The target is YwnA, a putative helix-turn-helix transcriptional regulator, and the sequence used may be just one domain of it. The site is a helical face with an adjoining strand and loop. The binder is a helical minibinder of 73 residues.

Target sequence: MIDVRFPTALQMMLSLALAQAEGVERLSSAQLAEGIDSNPTFVRRLLAPLIQAGLVRSAMGRDGGVSLSADAATITLGEIYKAVMGDKKLWTGRSDIPHRCLVSSNVERFFGNLADEVDESVLRLLGMRTLADALLELRTIDAKRK

Starting binder: GKSLKERLKEFARENKEEFKEIFKRYPDSRDFFKAMMEFVRKNLDDPELQDYAFDLFLDFWENGGEFDFDEDF

Backbone model:
């Protein structure tokens, strides 16, 4: 039940940001999937929502490939999250609760409101960080590991 | 029945000319994939097969508007 769509998409976007920073114009969808070493079909399918959100573009033909659609400094982690997670909520509330008292009669709506606040807070937090910020943090982590 | 790969290949063969027309009309990847997924949504009722159609379209796009039906999936 572990949903790895966001971390996988983030790794894909970081790989493209690194390529852009190093002057590599494009990566093939195969190169991108190979670099992640997960299910290649899963990686390639994540390109669909990223392209539809305008975060990634694909150039046609065998000499083409995928690249960021914008500067990494203008792409937020929140945009990536929303693109691949869509309307997925972090929590699913209980349903079919017998209405017997003040709590049981109202807790479904109460929890729904609380869960919406949490979802909004996550998107706001991720919206404060850019892909460029994430790449810089990744480089800092790497420097400390060495 | 047929595997997901075989059903997808059959759909592509049956609609080959329409896929080529969409490819010619939409040179931008965002527009191309949007149009292709919309075509699949209207013409293919199986949601699981719709999800797998993107791989077919990506291969088609990366091959310059050609299907490679001779390669095994």
């Amino acid at each position: 039940m572990i949903d790895v769509r966001f971390p996988t998409a983030l790794q894909m976007m970081l790989s493209l940001a690194l390529a852009q920073a190093e002057g590599v114009e494009r990566l093939s969808s195969a190169q991108l999937a190979e670099g992640i070493d997960s299910n290649p079909t899963f990686v390639r399918r994540l390109l669909a929502p990223l392209i539809q959100a305008g975060l990634v573009r694909s150039a046609m033909g065998r000499d083409g490939g995928v690249s960021l659609s914008a500067d990494a400094a203008t792409i937020t982690l929140g945009e990536i999250y929303k693109a691949v997670m869509g309307d997925k909520k972090l929590w699913t509330g209980r349903s079919d609760i017998p209405h017997r008292c003040l709590v049981s009669s109202n807790v479904e709506r109460f929890f729904g409101n609380l869960a919406d606040e949490v979802d909004e807070s996550v998107l706001r937090l991720l919206g404060m960080r850019t892909l460029a910020d994430a790449l810089l943090e990744l480089r800092t982590i790497d420097a400390k590991r060495k | 029945g047929k595997s997901l790969k075989e059903r997808l290949k059959e759909f592509a063969r049956e609609n080959k000319e329409e896929f080529k027309e969409i490819f010619k009309r939409y040179p931008d990847s965002r527009d191309f994939f949007k149009a292709m997924m919309e075509f699949v949504r209207k013409n293919l009722d199986d949601p699981e097969l719709q999800d797998y159609a993107f791989d077919l379209f990506l291969d088609f796009w990366e091959n310059g508007g050609e299907f490679d039906f001779d390669e095994d999936f």

The target helix presents Arg44 and Arg45, followed by a largely nonpolar stretch from Leu47 to Ile51, while Ser58 to Arg62 form the strand and loop. Each candidate is built on the template, the best design so far, and compared with it. All structures and binding effects here are model predictions, not experimental findings.

The first candidate is S29A/M37H, both in binder helix 2. The binder's Ser29 rests against target Ser58 and hydrogen bonds to its backbone, while Met37 has no steady contact. In the model, the pair seems to leave affinity about intact. Ala29 still touches Ser58 without the hydrogen bond, and His37 makes no lasting contact, suggesting that the serine hydroxyl is dispensable. The template stays.

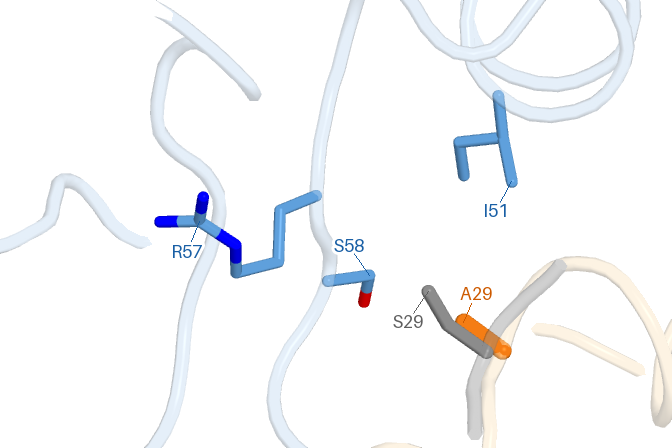
S29A near target Ile51, Arg57 and Ser58, with the old side chain in gray, the new one in orange and target residues in blue. The close-ups each come from a single predicted structure, whose polar contacts are dashed; the discussion ignores those that don't recur across predictions.

D55G/L58Y alters helix 3, where Asp55 forms a salt bridge with target Arg45 and Leu58 lies against Arg44. With these changes in place, the target is predicted to be engaged better than by the template. Gly55 only grazes the arginines, but Tyr58 reaches target Ser29, Arg44, Leu47, Ile51 and Val66 and hydrogen bonds to Ser58. The binder's Phe33 and Met37 also settle onto Ala48. The ring probably fills a hollow that leucine leaves open, although the glycine may contribute. Both changes enter the template.

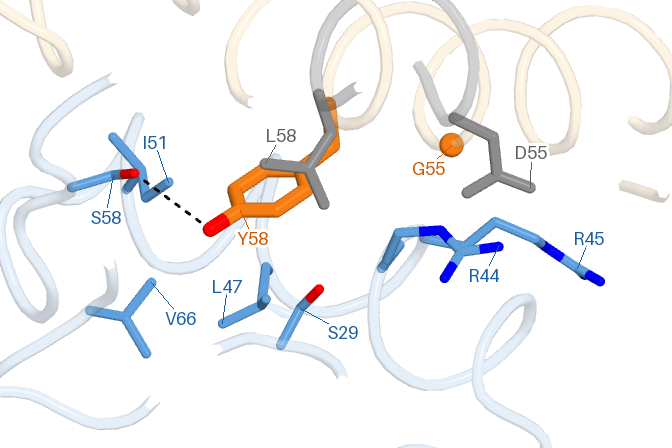
L58Y and D55G with target Ser29, Arg44, Arg45, Leu47, Ile51, Ser58 and Val66.

In K34R/F73Y, the outgoing Lys34 leans on target Gln52, and the terminal Phe73 brushes Thr41. The changes render the binder neither clearly more nor less sticky in the prediction. Arg34 hardly reaches Gln52, and Tyr73 has no steady partner. Both swaps are conservative and appear to add nothing, so neither is kept.

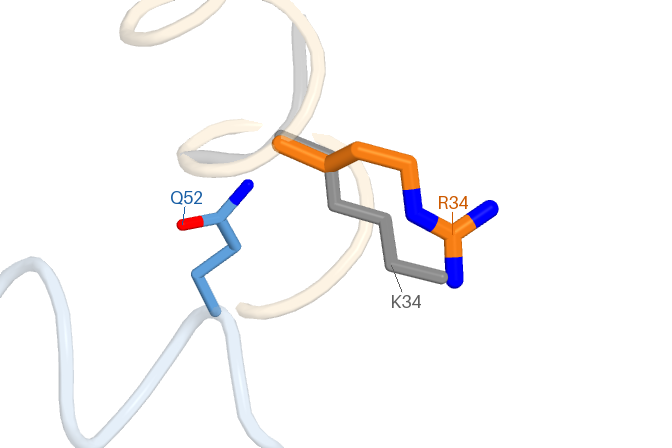
K34R beside target Gln52.

Next is F23L/R30Q. Phe23, in helix 1, touches target Met60, while Arg30, in helix 2, contacts Gln52 and Gly54 and hydrogen bonds to the Gln52 backbone. This pair seems to enhance predicted affinity. Leu23 and Gln30 keep the same contacts. Elsewhere, Trp61 and Glu62 gain backbone hydrogen bonds to target Gly61 and Arg62, and Tyr58 loses its bond to Ser58. The smaller side chains may let the binder sit better against the loop, and removing a positive charge may suit this arginine-rich site. The candidate becomes the template.

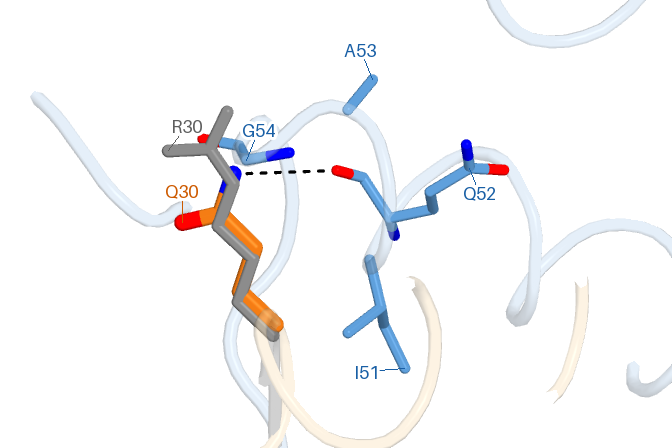
R30Q with target Ile51, Gln52, Ala53 and Gly54.

K16E/Y52M changes Lys16, which has no steady contact, and Tyr52, which lies along target Arg45 and hydrogen bonds to it. With both in place, modelled engagement is better than the template's. Met52 keeps only the packing, Glu16 stays off the interface, and the backbone of Phe73 picks up a hydrogen bond to Arg45. Flexible methionine may fit the arginine's hydrocarbon stem well, or the charge reversal may help from a distance; the contacts do not decide between these. Both are carried forward.

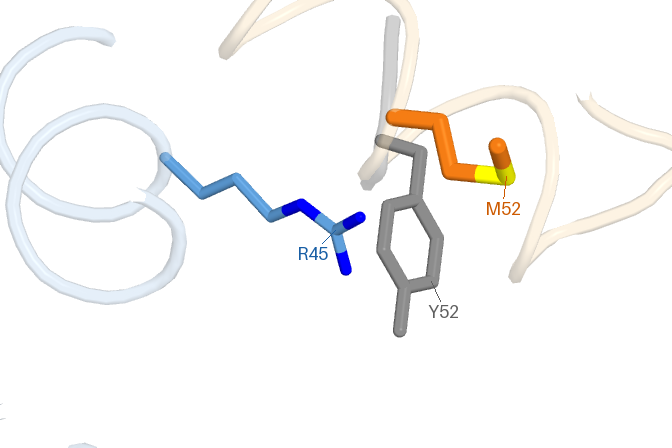
Y52M against target Arg45.

D28N/K34W replaces a loop aspartate that skims target Arg57 and the lysine resting on Gln52. It renders the binder much less sticky in the model. Asn28 has no stable contact. Trp34 touches Gln52 and bonds to its backbone, but Met37 lifts away from Ala48 and Pro49. The bulky indole may displace helix 2, and losing a negative charge near Arg57 could add to the cost. The template is unchanged.

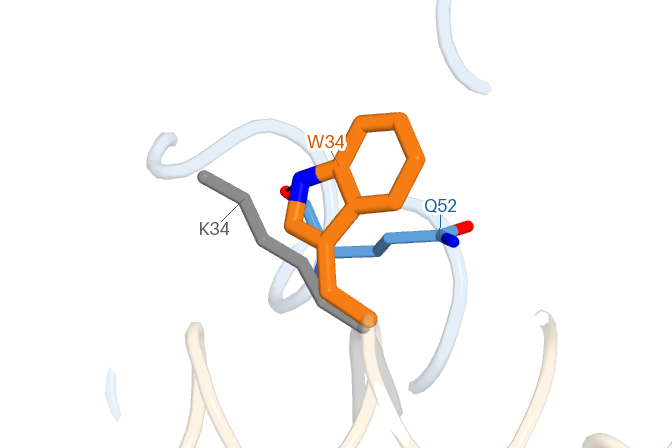
K34W beside target Gln52.

D51E/D59L changes two acids in helix 3. Asp51 scarcely meets target Arg45, while Asp59 lies against Arg44 and forms a salt bridge with it. The changes seem to raise computed affinity. Glu51, one carbon longer, now forms a salt bridge with target Arg5, and Leu59 stays against Arg44. A new ion pair and nonpolar cover for the arginine stem plausibly outweigh the lost bridge, though their shares are unknown. Both join the template.

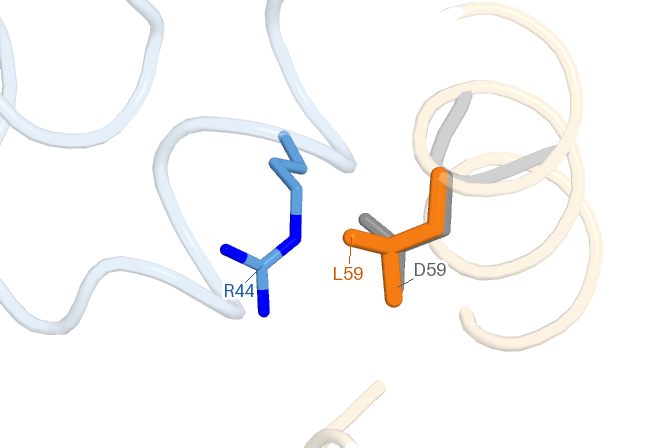
D59L against target Arg44.

Y58L/D72W changes the tyrosine that spans target Ser29, Arg44, Leu47, Ile51 and Val66, along with a tail aspartate whose backbone bonds to Arg44. With this pair, the target is predicted to be engaged far worse. Leu58 reaches only Arg44 and Leu47, Trp72 finds no partner, and the tail also loses its bond to Arg45. An underfilled hollow is a likely cause, with the loosened tail possibly contributing. The candidate is dropped.

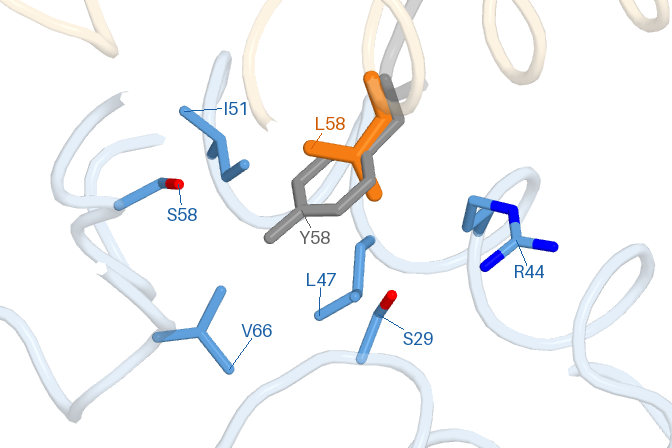
Y58L with target Ser29, Arg44, Leu47, Ile51, Ser58 and Val66.

In F33W/G64T, the original Phe33 sits on target Ala48 and Ile51, and Gly64, in the loop after helix 3, lightly touches Met60 and Gly61. The pair renders the binder far less sticky by prediction. The model cannot place it reliably, so there are no new contacts to read. Tryptophan may be too large for that patch, or branched threonine may resist a turn that glycine allows. Neither is kept.

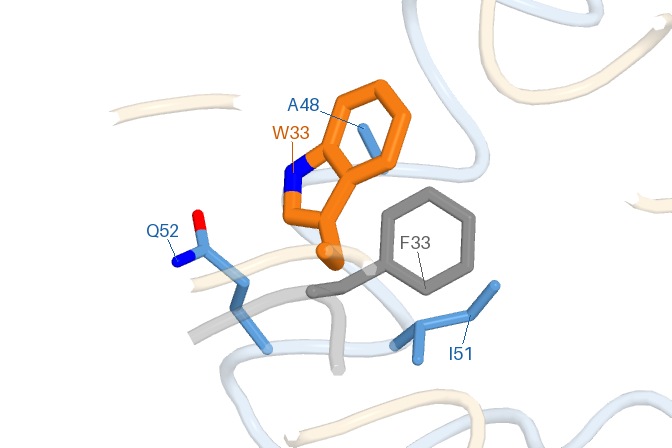
F33W with target Ala48, Ile51 and Gln52.

W61H/G64H changes the same glycine along with Trp61, which covers target Ser58, Ala59 and Met60 and hydrogen bonds to Ser58 and, through its backbone, Gly61. It seems to diminish modelled affinity. His61 keeps the side-chain contacts but not the backbone bond. His64 lies on Met60 and Gly61 and bonds to the latter, while Glu51 parts from Arg5 and Glu62 loses its bond to Arg62. The smaller ring may cover the strand less well, or His64 may shift the fit. The template stands.

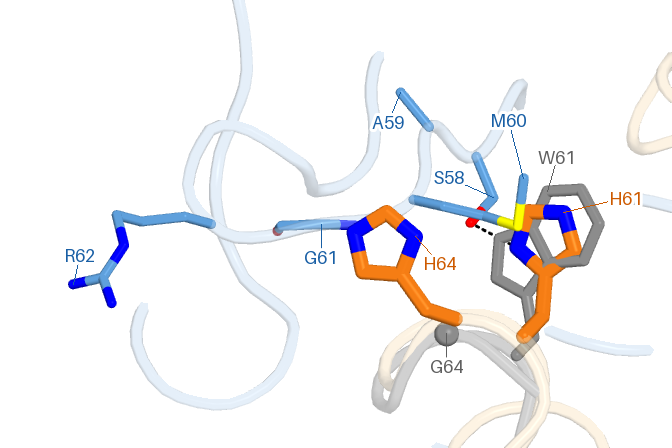
W61H and G64H along target Ser58 to Arg62.

L23P/L59F replaces two leucines, the first touching target Met60 and the second Arg44. With these in place, computed engagement is far worse than the template's. No dependable binding arrangement emerges. Proline lacks the backbone NH that a helix uses and probably distorts helix 1, so this says little about phenylalanine at 59. Both leucines remain.

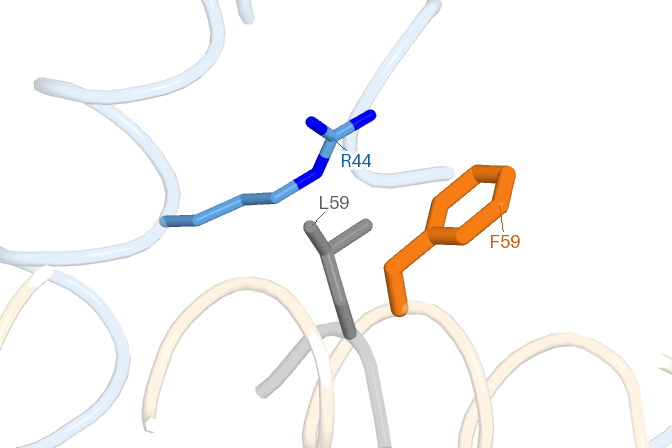
L59F beside target Arg44.

Q30N/L59N puts asparagine at two positions. Gln30 touches target Gln52 and Gly54 and bonds to the Gln52 backbone, while Leu59 covers Arg44. The changes render the binder less sticky in the prediction. Asn30 hydrogen bonds to the backbones of Ile51 and Gln52, and Asn59 to Arg44, but both give up their packing. Hydrogen bonds that compete with water may not repay the lost surface contact, and asparagine is also a poor helix former. The candidate is set aside.

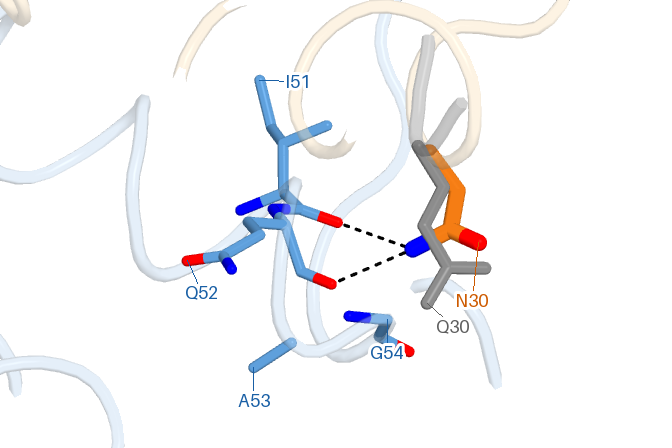
Q30N with target Ile51, Gln52, Ala53 and Gly54.

S29A/V40A returns to the binder's Ser29, still resting on target Ser58 and bonded to its backbone, and adds Val40, which has no steady target contact. The pair seems to enhance predicted affinity. Ala29 only grazes Ile51 and Ser58, and Ala40 stays clear of the target. Trp61 gains a hydrogen bond to the Ala59 backbone, while the tail releases Arg44 and Arg45. Alanine may stabilize helix 2 or let it settle differently. Since S29A came with no gain earlier, the benefit may depend on V40A or on the intervening changes. Both enter the template.

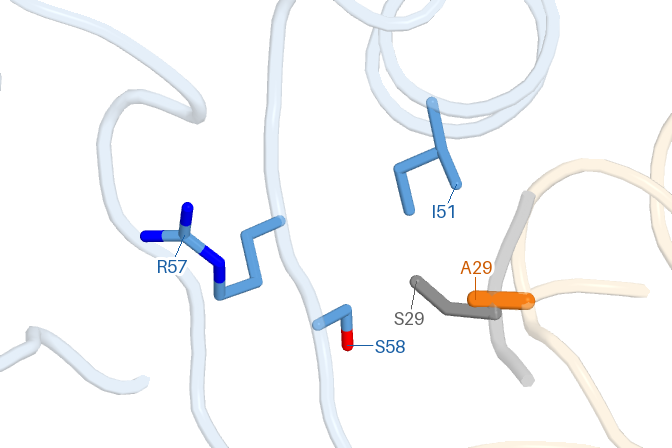
S29A near target Ile51, Arg57 and Ser58.

E51D/W61E changes the glutamate paired with target Arg5 and the tryptophan that spans Ser58 to Gly61. With the pair in place, the target is expected to be engaged far worse. The model gives no trustworthy complex. Aspartate is probably too short for Arg5, as it was earlier, and a charged glutamate is unlikely to replace the indole's broad contact. The template is retained.

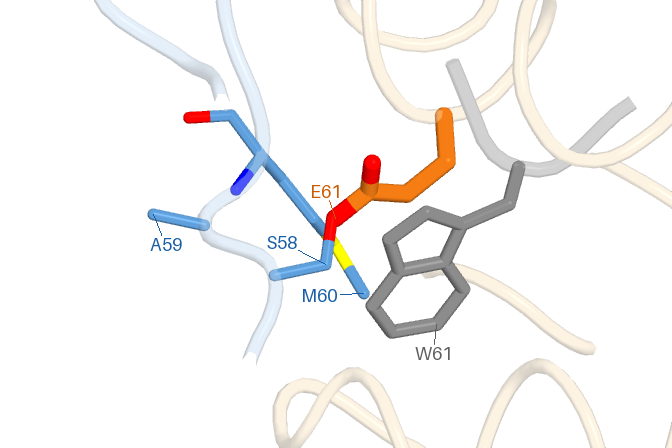
W61E with target Ser58, Ala59 and Met60.

L23M/Y58W alters the leucine on target Met60 and the tyrosine in the hollow by Leu47, Ile51 and Val66. It renders the binder much less sticky in the model. Met23 still touches Met60. Trp58 keeps the tyrosine's partners, adds Ser58 and hydrogen bonds to target Ser29, and the tail regains Arg44 and Arg45, though Trp61 loses its bond to Ala59. These contacts do not readily explain the drop; the larger ring may strain the fit. Neither change is adopted.

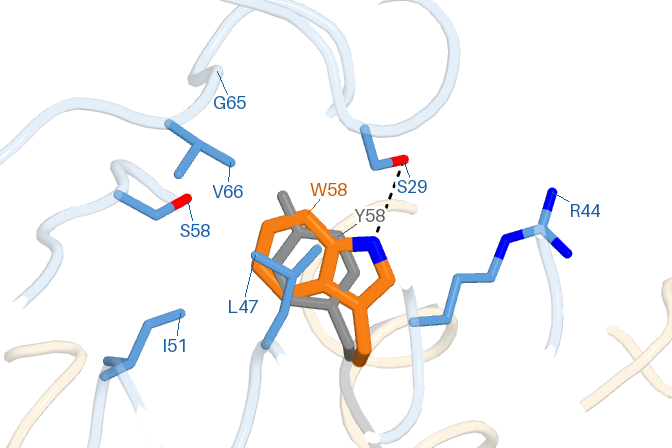
Y58W with target Ser29, Arg44, Leu47, Ile51, Ser58, Gly65 and Val66.

M52E/G55D places acids at Met52, which lies on target Arg45, and Gly55, which just skims both helix arginines. It seems to diminish computed affinity sharply. Glu52 forms a salt bridge with Arg45, and Asp55 forms one with Arg44 and touches Thr41. Meanwhile Phe33 leaves Ala48 and Gln52, and Lys34 leaves Gln52. The new ion pairs may pull the binder off its helix 2 contacts, and stripping water from the acids is costly. The template is kept.

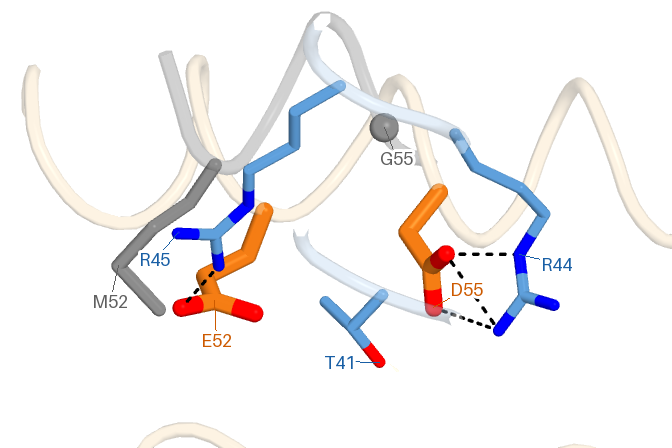
G55D and M52E with target Thr41, Arg44 and Arg45.

The best design is the S29A/V40A candidate, which carries K16E/F23L/S29A/R30Q/V40A/D51E/Y52M/D55G/L58Y/D59L. It is predicted to bind far better than the starting binder, and its interface is modelled with confidence.

Final binder: GKSLKERLKEFARENEEEFKEILKRYPDAQDFFKAMMEFARKNLDDPELQEMAFGLFYLFWENGGEFDFDEDF

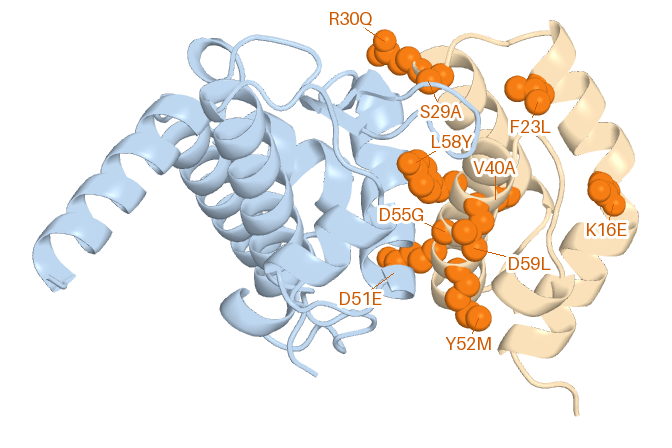
The final complex, with the target in pale blue, the binder in pale orange and side chains that differ from the start as orange spheres.

Because changes came in pairs, preferences at single positions remain inferences. The predictions favor tyrosine at binder position 58, filling the hollow by target Leu47, Ile51 and Val66, over both smaller leucine and larger tryptophan. They favor tryptophan at 61 along target Ser58 to Gly61, with Glu62 bonding to target Ser29 and Arg62, and Leu23 against Met60. In helix 2, Phe33 and Met37 provide nonpolar cover around target Ala48, while Gln30 and Lys34 are long enough to lie against Gln52.

At target Arg44 and Arg45, the predictions favor nonpolar Leu59 and Met52, with glycine between them at 55, over acidic partners. The salt bridge that remains is to target Arg5, and it appears to need the reach of glutamate at 51. The modelled results argue against tryptophan at 33 or 34, proline in helix 1, replacing Gly64, and exchanging close packing for extra hydrogen bonds or ion pairs.